Researcher: The target is a STAS/SEC14 domain-containing protein from Dokdonia: MKITKEFEFGKIHIEDNIVIGVMNEGSHIDPLSNRLLLSYCEEIFEKKPFAYLSYRKNSYSVDPTVYIDAANHYGLKAIAVVSQNSLSETNVAIEKQFFNQPFEIFKTTDEAKNWLTQVLI

The starting design is a 73-residue minibinder: MSDEDVEKVLALLEEPREEYRDFIKKKGFDIDEFVEALIRLRYPGTENPTPEQIKEIAKLVEYALKLLEEKKQ

Backbone model:
Amino acid sequence: MKITKEFEFGKIHIEDNIVIGVMNEGSHIDPLSNRLLLSYCEEIFEKKPFAYLSYRKNSYSVDPTVYIDAANHYGLKAIAVVSQNSLSETNVAIEKQFFNQPFEIFKTTDEAKNWLTQVLI
Amino acid sequence: MSDEDVEKVLALLEEPREEYRDFIKKKGFDIDEFVEALIRLRYPGTENPTPEQIKEIAKLVEYALKLLEEKKQ
Repeated sequence: MKITKEFEFGKIHIEDNIVIGVMNEGSHIDPLSNRLLLSYCEEIFEKKPFAYLSYRKNSYSVDPTVYIDAANHYGLKAIAVVSQNSLSETNVAIEKQFFNQPFEIFKTTDEAKNWLTQVLI
Repeated sequence: MSDEDVEKVLALLEEPREEYRDFIKKKGFDIDEFVEALIRLRYPGTENPTPEQIKEIAKLVEYALKLLEEKKQ
């Protein structure tokens, strides 16, 4: 299954059970943005488990409280972050502290996808 | 945002600051920097967080520390 969805704050690409997100330059992902993203995932996956791959291509920030809500979502099982920027890695390390499910940082999308596939088994 | 704001958050934490510093350092953070970044990410563009915002940040720091403690196993 391959789907692309655009939001005002970014876009996602869905490959099988992995949601790959690329957020817009300068955006701030807050609880409203997170709700919109999760609601779309609920429509696509219904009751099936899925994982999220955050591809940190652009400079943006995330309100860490979104991860508290995301960790309690019934279908989201893991988050992988792909980052090549040291500033992004610092923020991501803080964000990780609020997500009470598997959360890891990778340098490549291939590494992230492999890890997410293992978690979803 | 100032060093005073970070210190106000730290003063509200239930646990001794020294234990937090040691635990957080093992995870790759300085707790002062952690608090500063959390304020910036939670309340972007705010130069002078209110007392209520300071209290909320302190609660979030304790939440994160609790999760870190649970993940030791």

How does it sit?

Modeller: All structures and binding effects here come from computation rather than laboratory measurement. The binder's Phe29, with Phe34, Leu38 and Leu41 from its third helix, covers a hydrophobic patch around target Pro64, Ile94 and Phe98. Its fourth helix also leans on that Phe98, and binder Arg42 forms a salt bridge with target Asp63. Each design builds on the best so far, the template.

Researcher: What about asparagine in place of binder Pro44 and methionine in place of Tyr63? The loop proline touches target His28; the fourth-helix tyrosine, target Ile68 and Phe98.

Modeller: Computed binding goes down. Asn44 adds a hydrogen bond to target Ser61, but Met63 loses target Phe98, which may outweigh it.

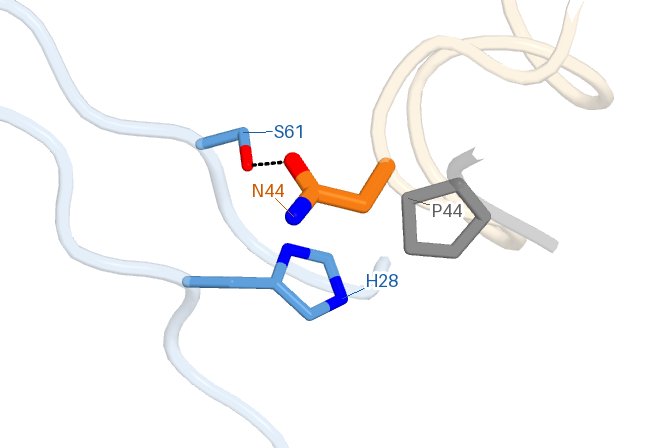
Asparagine in place of Pro44 near target His28 and Ser61, with the old side chain gray, the new orange and target residues blue. The close-ups each come from a single predicted structure, whose polar contacts are dashed; the text goes by what most predictions agree on, which may be fewer bonds.

Researcher: And glutamine in place of Phe34, with leucine in place of Arg42? The ring rests on target Ile94 and Phe98, the arginine on target Asp63 and Thr65.

Modeller: Computed binding goes far down, and no reliable pose emerges. Losing hydrophobic cover, the salt bridge or both could be responsible.

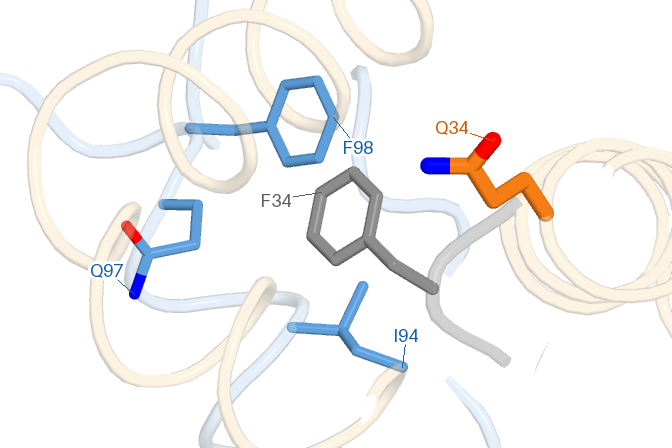
Glutamine in place of Phe34, overlaid on the template's pose near target Ile94, Gln97 and Phe98.

Researcher: Serine in place of Leu38 and alanine in place of Leu41? Both leucines touch target Pro64, and they reach its Phe98 and Ile94 respectively.

Modeller: That sends computed binding sharply down. Placement is uncertain, but such small side chains probably leave the patch poorly filled.

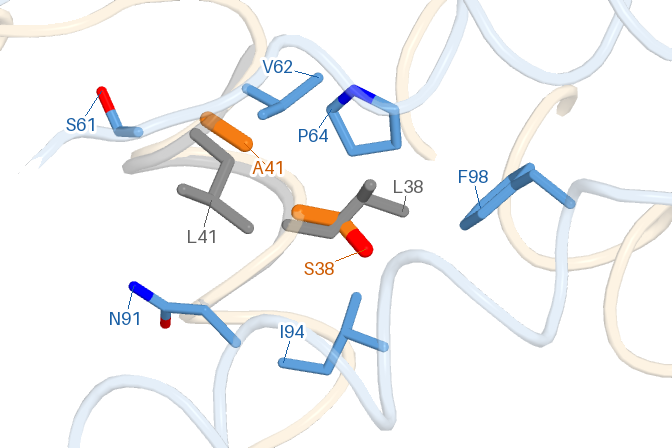
Serine in place of Leu38 and alanine in place of Leu41, overlaid on the template's pose near target Pro64, Ile94 and Phe98.

Researcher: What of leucine in place of Lys27, which has no stable target contact from the second helix, and tyrosine in place of the salt-bridging Arg42?

Modeller: Computed binding goes up greatly, making this the template. The binder shifts: Tyr42 hydrogen-bonds to target Asp63 and lies against its Pro64, while binder Leu41 makes a backbone-to-backbone hydrogen bond with target Val62. Leu27 only grazes target Gln97, so tyrosine, offering both a hydroxyl and a flat ring, seems the likelier contributor, though neither change is isolated.

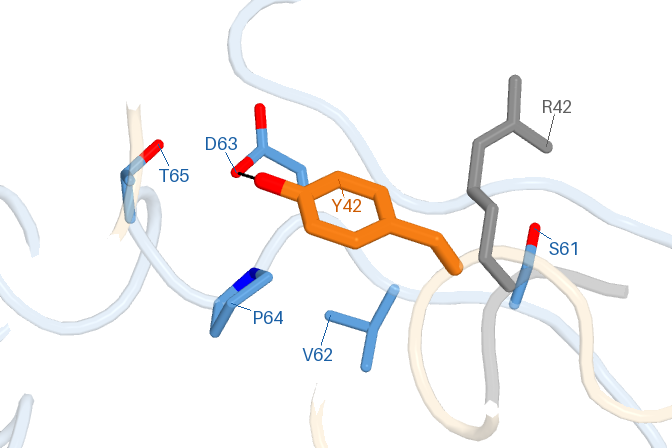
Tyrosine in place of Arg42 near target Val62, Asp63 and Pro64, with the old binder overlaid on the new pose.

Researcher: Glycine in place of Ala64 and tyrosine in place of Leu67? These fourth-helix residues now touch target Phe98 and Thr65 respectively.

Modeller: Computed binding goes down steeply. The new tyrosine reaches target Ile68 and Phe98, which glycine hardly touches. The pose moves and the backbone bond to target Val62 disappears, a plausible cost; glycine may also loosen the helix.

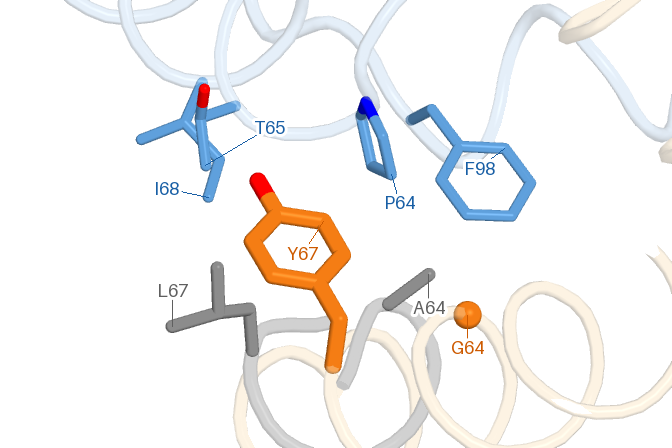
Glycine in place of Ala64 and tyrosine in place of Leu67, near target Thr65, Ile68 and Phe98.

Researcher: How about asparagine in place of Arg40, a third-helix residue hydrogen-bonded to target Asn91, and lysine in place of Leu67, against target Thr65?

Modeller: Computed binding goes up, and both changes join the template. Asn40 merely brushes target Asn91, while Lys67 keeps the leucine's contact. Lysine may suit a partly exposed edge, but the contacts don't explain the gain.

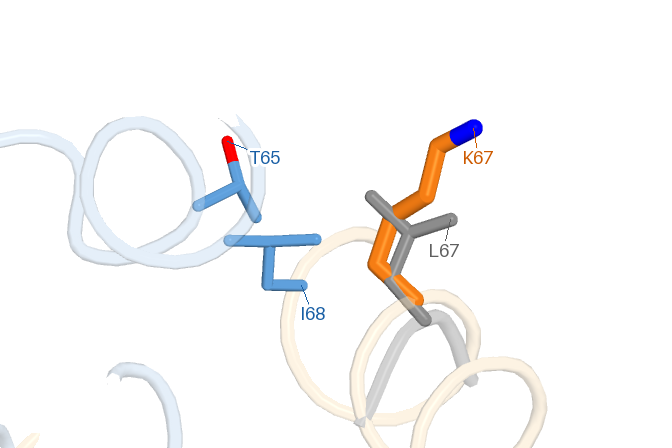
Lysine in place of Leu67, near target Thr65 and Ile68.

Researcher: Phenylalanine in place of Leu41 and isoleucine in place of Lys72? The leucine nestles among target Val62, Pro64, Asn91 and Glu95; the fourth-helix lysine hydrogen-bonds to target Gln97's backbone.

Modeller: Here computed binding goes far down. Phe41 keeps those contacts and adds target Ile94. Ile72 loses the hydrogen bond, which binder Lys71 takes over, leaving target Asn72. Either ring crowding or that rearrangement could be costly.

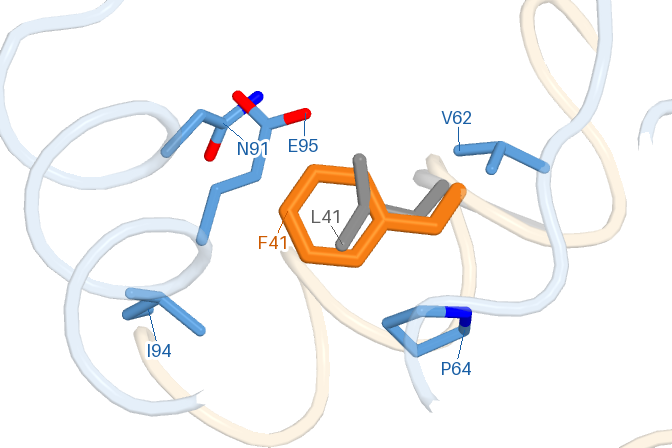
Phenylalanine in place of Leu41, among target Val62, Pro64, Asn91, Ile94 and Glu95.

Researcher: And valine in place of Tyr63, now against target Thr65, with phenylalanine in place of Ala64, against target Phe98?

Modeller: Computed binding goes down heavily, with no dependable pose. A ring may not fit where alanine sits, and valine is less suited to helices.

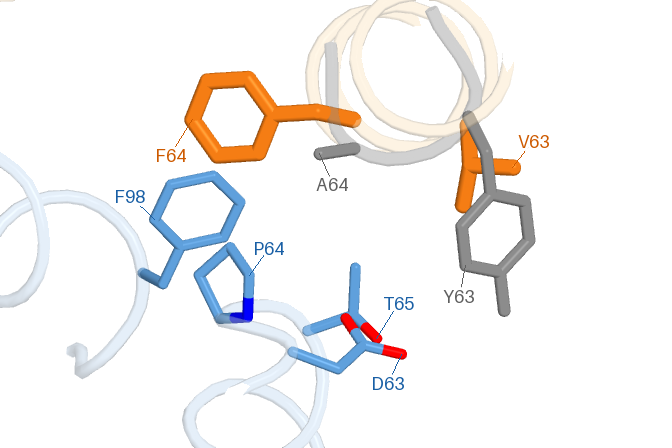
Valine in place of Tyr63 and phenylalanine in place of Ala64, overlaid on the template's pose near target Thr65 and Phe98.

Researcher: Leucine in place of Pro44, now beside target Ser61, and phenylalanine in place of Lys72, bonded to target Gln97?

Modeller: The pair takes computed binding far down. Leu44 extends its contacts to target Ser59 and Tyr60, but Phe72 cannot make the lysine's bond, and binder Lys71 again switches partners. The repetition suggests Lys72 matters, although proline's rigidity may too.

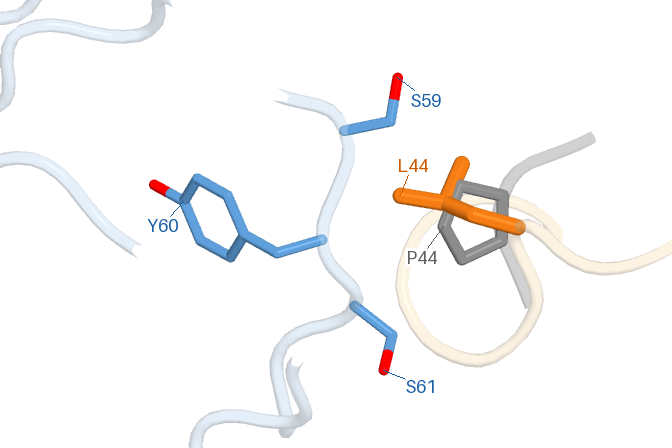
Leucine in place of Pro44, near target Ser59, Tyr60 and Ser61.

Researcher: What about glutamate in place of Tyr63 and alanine in place of Lys71? The tyrosine touches target Thr65; the lysine touches target Ile68 and hydrogen-bonds to its Asn72.

Modeller: Computed binding goes up, giving a new template. Glu63 has no lasting target contact, and Ala71 keeps only target Ile68. Contacts don't account for this; perhaps these helix-friendly residues steady the fourth helix.

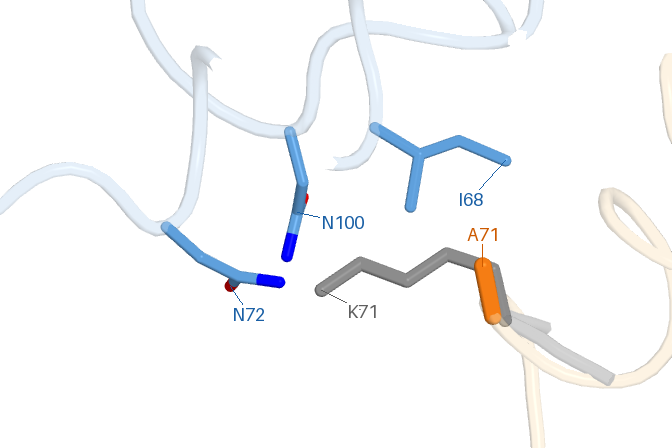
Alanine in place of Lys71, near target Ile68, Asn72 and Asn100.

Researcher: Alanine in place of Asp5 and arginine in place of Lys25? They sit in the first and second helices, off the interface.

Modeller: Computed binding holds about level, so the template stays. Neither new residue engages the target, which probably explains it.

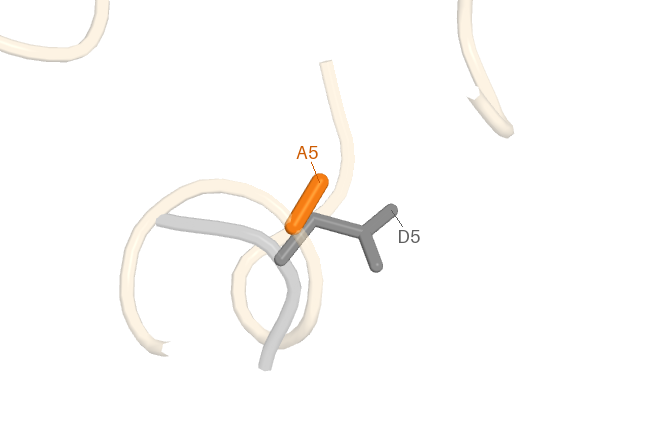
Alanine in place of Asp5, with no target residue nearby.

Researcher: And arginine in place of Lys25 with glutamate in place of Asp30, a loop residue also lacking a target partner?

Modeller: Computed binding is essentially unchanged, and neither is kept. Both preserve charge and stay clear of the target; a lost contact between binder Leu68 and target Gln97 apparently matters little.

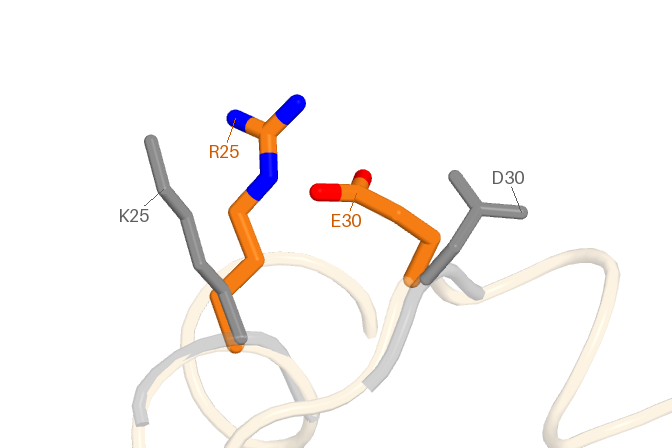
Arginine in place of Lys25 and glutamate in place of Asp30, with no target residue nearby.

Researcher: Tryptophan in place of Phe34, on target Ile94, and lysine in place of Leu41, against target Val62 and Pro64?

Modeller: Computed binding goes sharply down, leaving the pose unresolved. Tryptophan may be too bulky, and burying lysine's charge could be costly even near target Glu95.

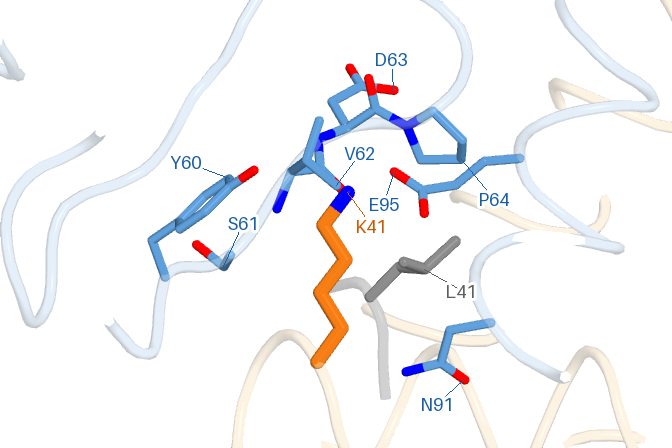
Lysine in place of Leu41, overlaid on the template's pose near target Val62, Pro64, Asn91 and Glu95.

Researcher: What of tyrosine in place of Leu38 and histidine in place of Ala64? Both originals touch target Phe98, and the leucine also meets its Ile94.

Modeller: Computed binding goes down a long way. Tyr38 trades target Phe98 for Pro64, His64 adds target Thr65, and binder Leu41 loses its packing against target Val62. The larger, more polar side chains probably distort a close fit.

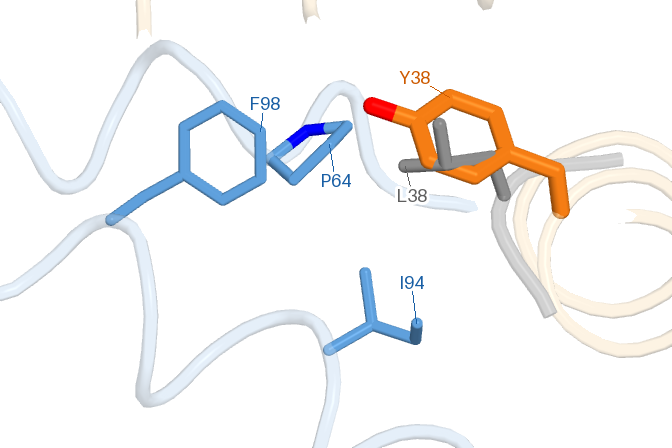
Tyrosine in place of Leu38, near target Pro64, Ile94 and Phe98.

Researcher: Isoleucine in place of Phe34, on target Ile94, with methionine in place of Leu41, beside target Val62 and Pro64?

Modeller: Computed binding goes far down, without a trustworthy placement. Both remain hydrophobic, so shape seems to matter at one or both positions.

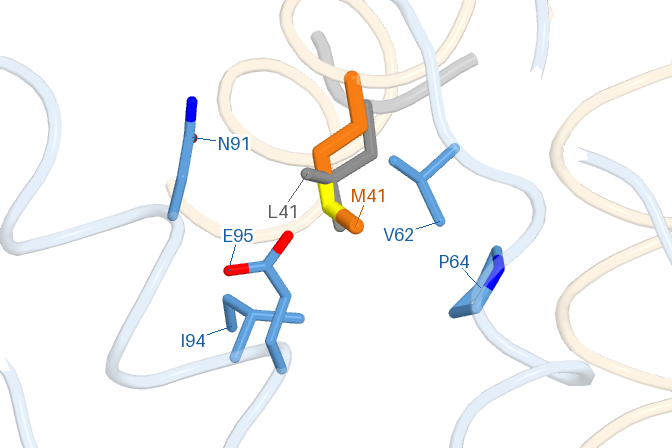
Methionine in place of Leu41, overlaid on the template's pose near target Val62, Pro64 and Ile94.

Researcher: And isoleucine in place of Phe34, on target Ile94, with lysine in place of Tyr42, on target Asp63 and Pro64?

Modeller: That drives computed binding steeply down, and no pose is convincing. Lysine could in principle pair with the aspartate, but evidently doesn't compensate for losing the rings. Their separate effects are unknown.

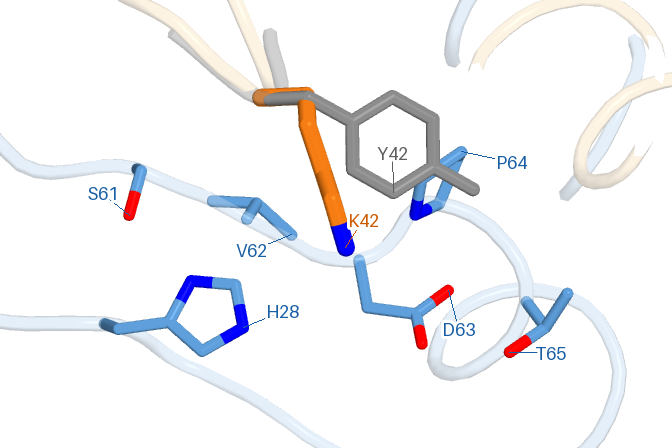
Lysine in place of Tyr42, overlaid on the template's pose near target Asp63 and Pro64.

Researcher: Which design comes out best?

Modeller: The one carrying Leu27, Asn40, Tyr42, Glu63, Lys67 and Ala71, with a confidently predicted interface and computed binding far above the start: MSDEDVEKVLALLEEPREEYRDFIKKLGFDIDEFVEALINLYYPGTENPTPEQIKEIAKLVEEALKKLEEAKQ

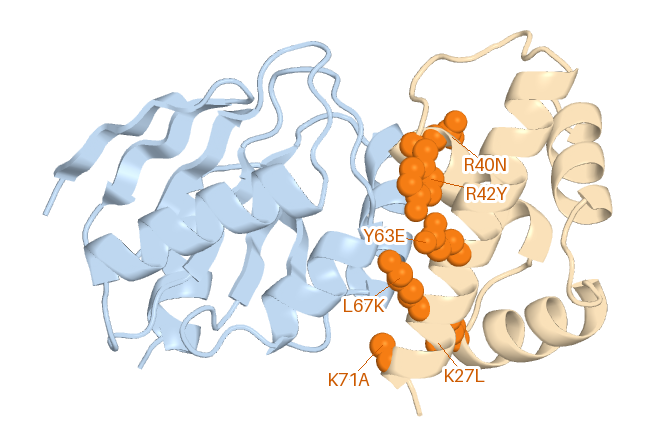
The final complex, with the target pale blue, the binder pale orange and changed side chains as orange spheres.

Researcher: So what does this target want?

Modeller: The predictions favor closely fitted hydrophobic cover over target Pro64, Ile94 and Phe98, supplied by the binder's aromatic Phe29 and Phe34, its Leu38, Leu41 and Leu68, and its small Ala37 and Ala64. They also favor hydrogen bonds around that patch: binder Tyr42 to target Asp63, binder Leu41's backbone to target Val62, and binder Lys72 to target Gln97's backbone. Binder positions 63 and 67 accept charged residues, and 71 accepts alanine.

Because the changes come in pairs, individual preferences remain inferences. The predictions argue against reshaping binder positions 34, 38 and 41 or making them polar, putting glycine or a bulky residue at 64, and giving up Lys72 for a hydrophobic side chain.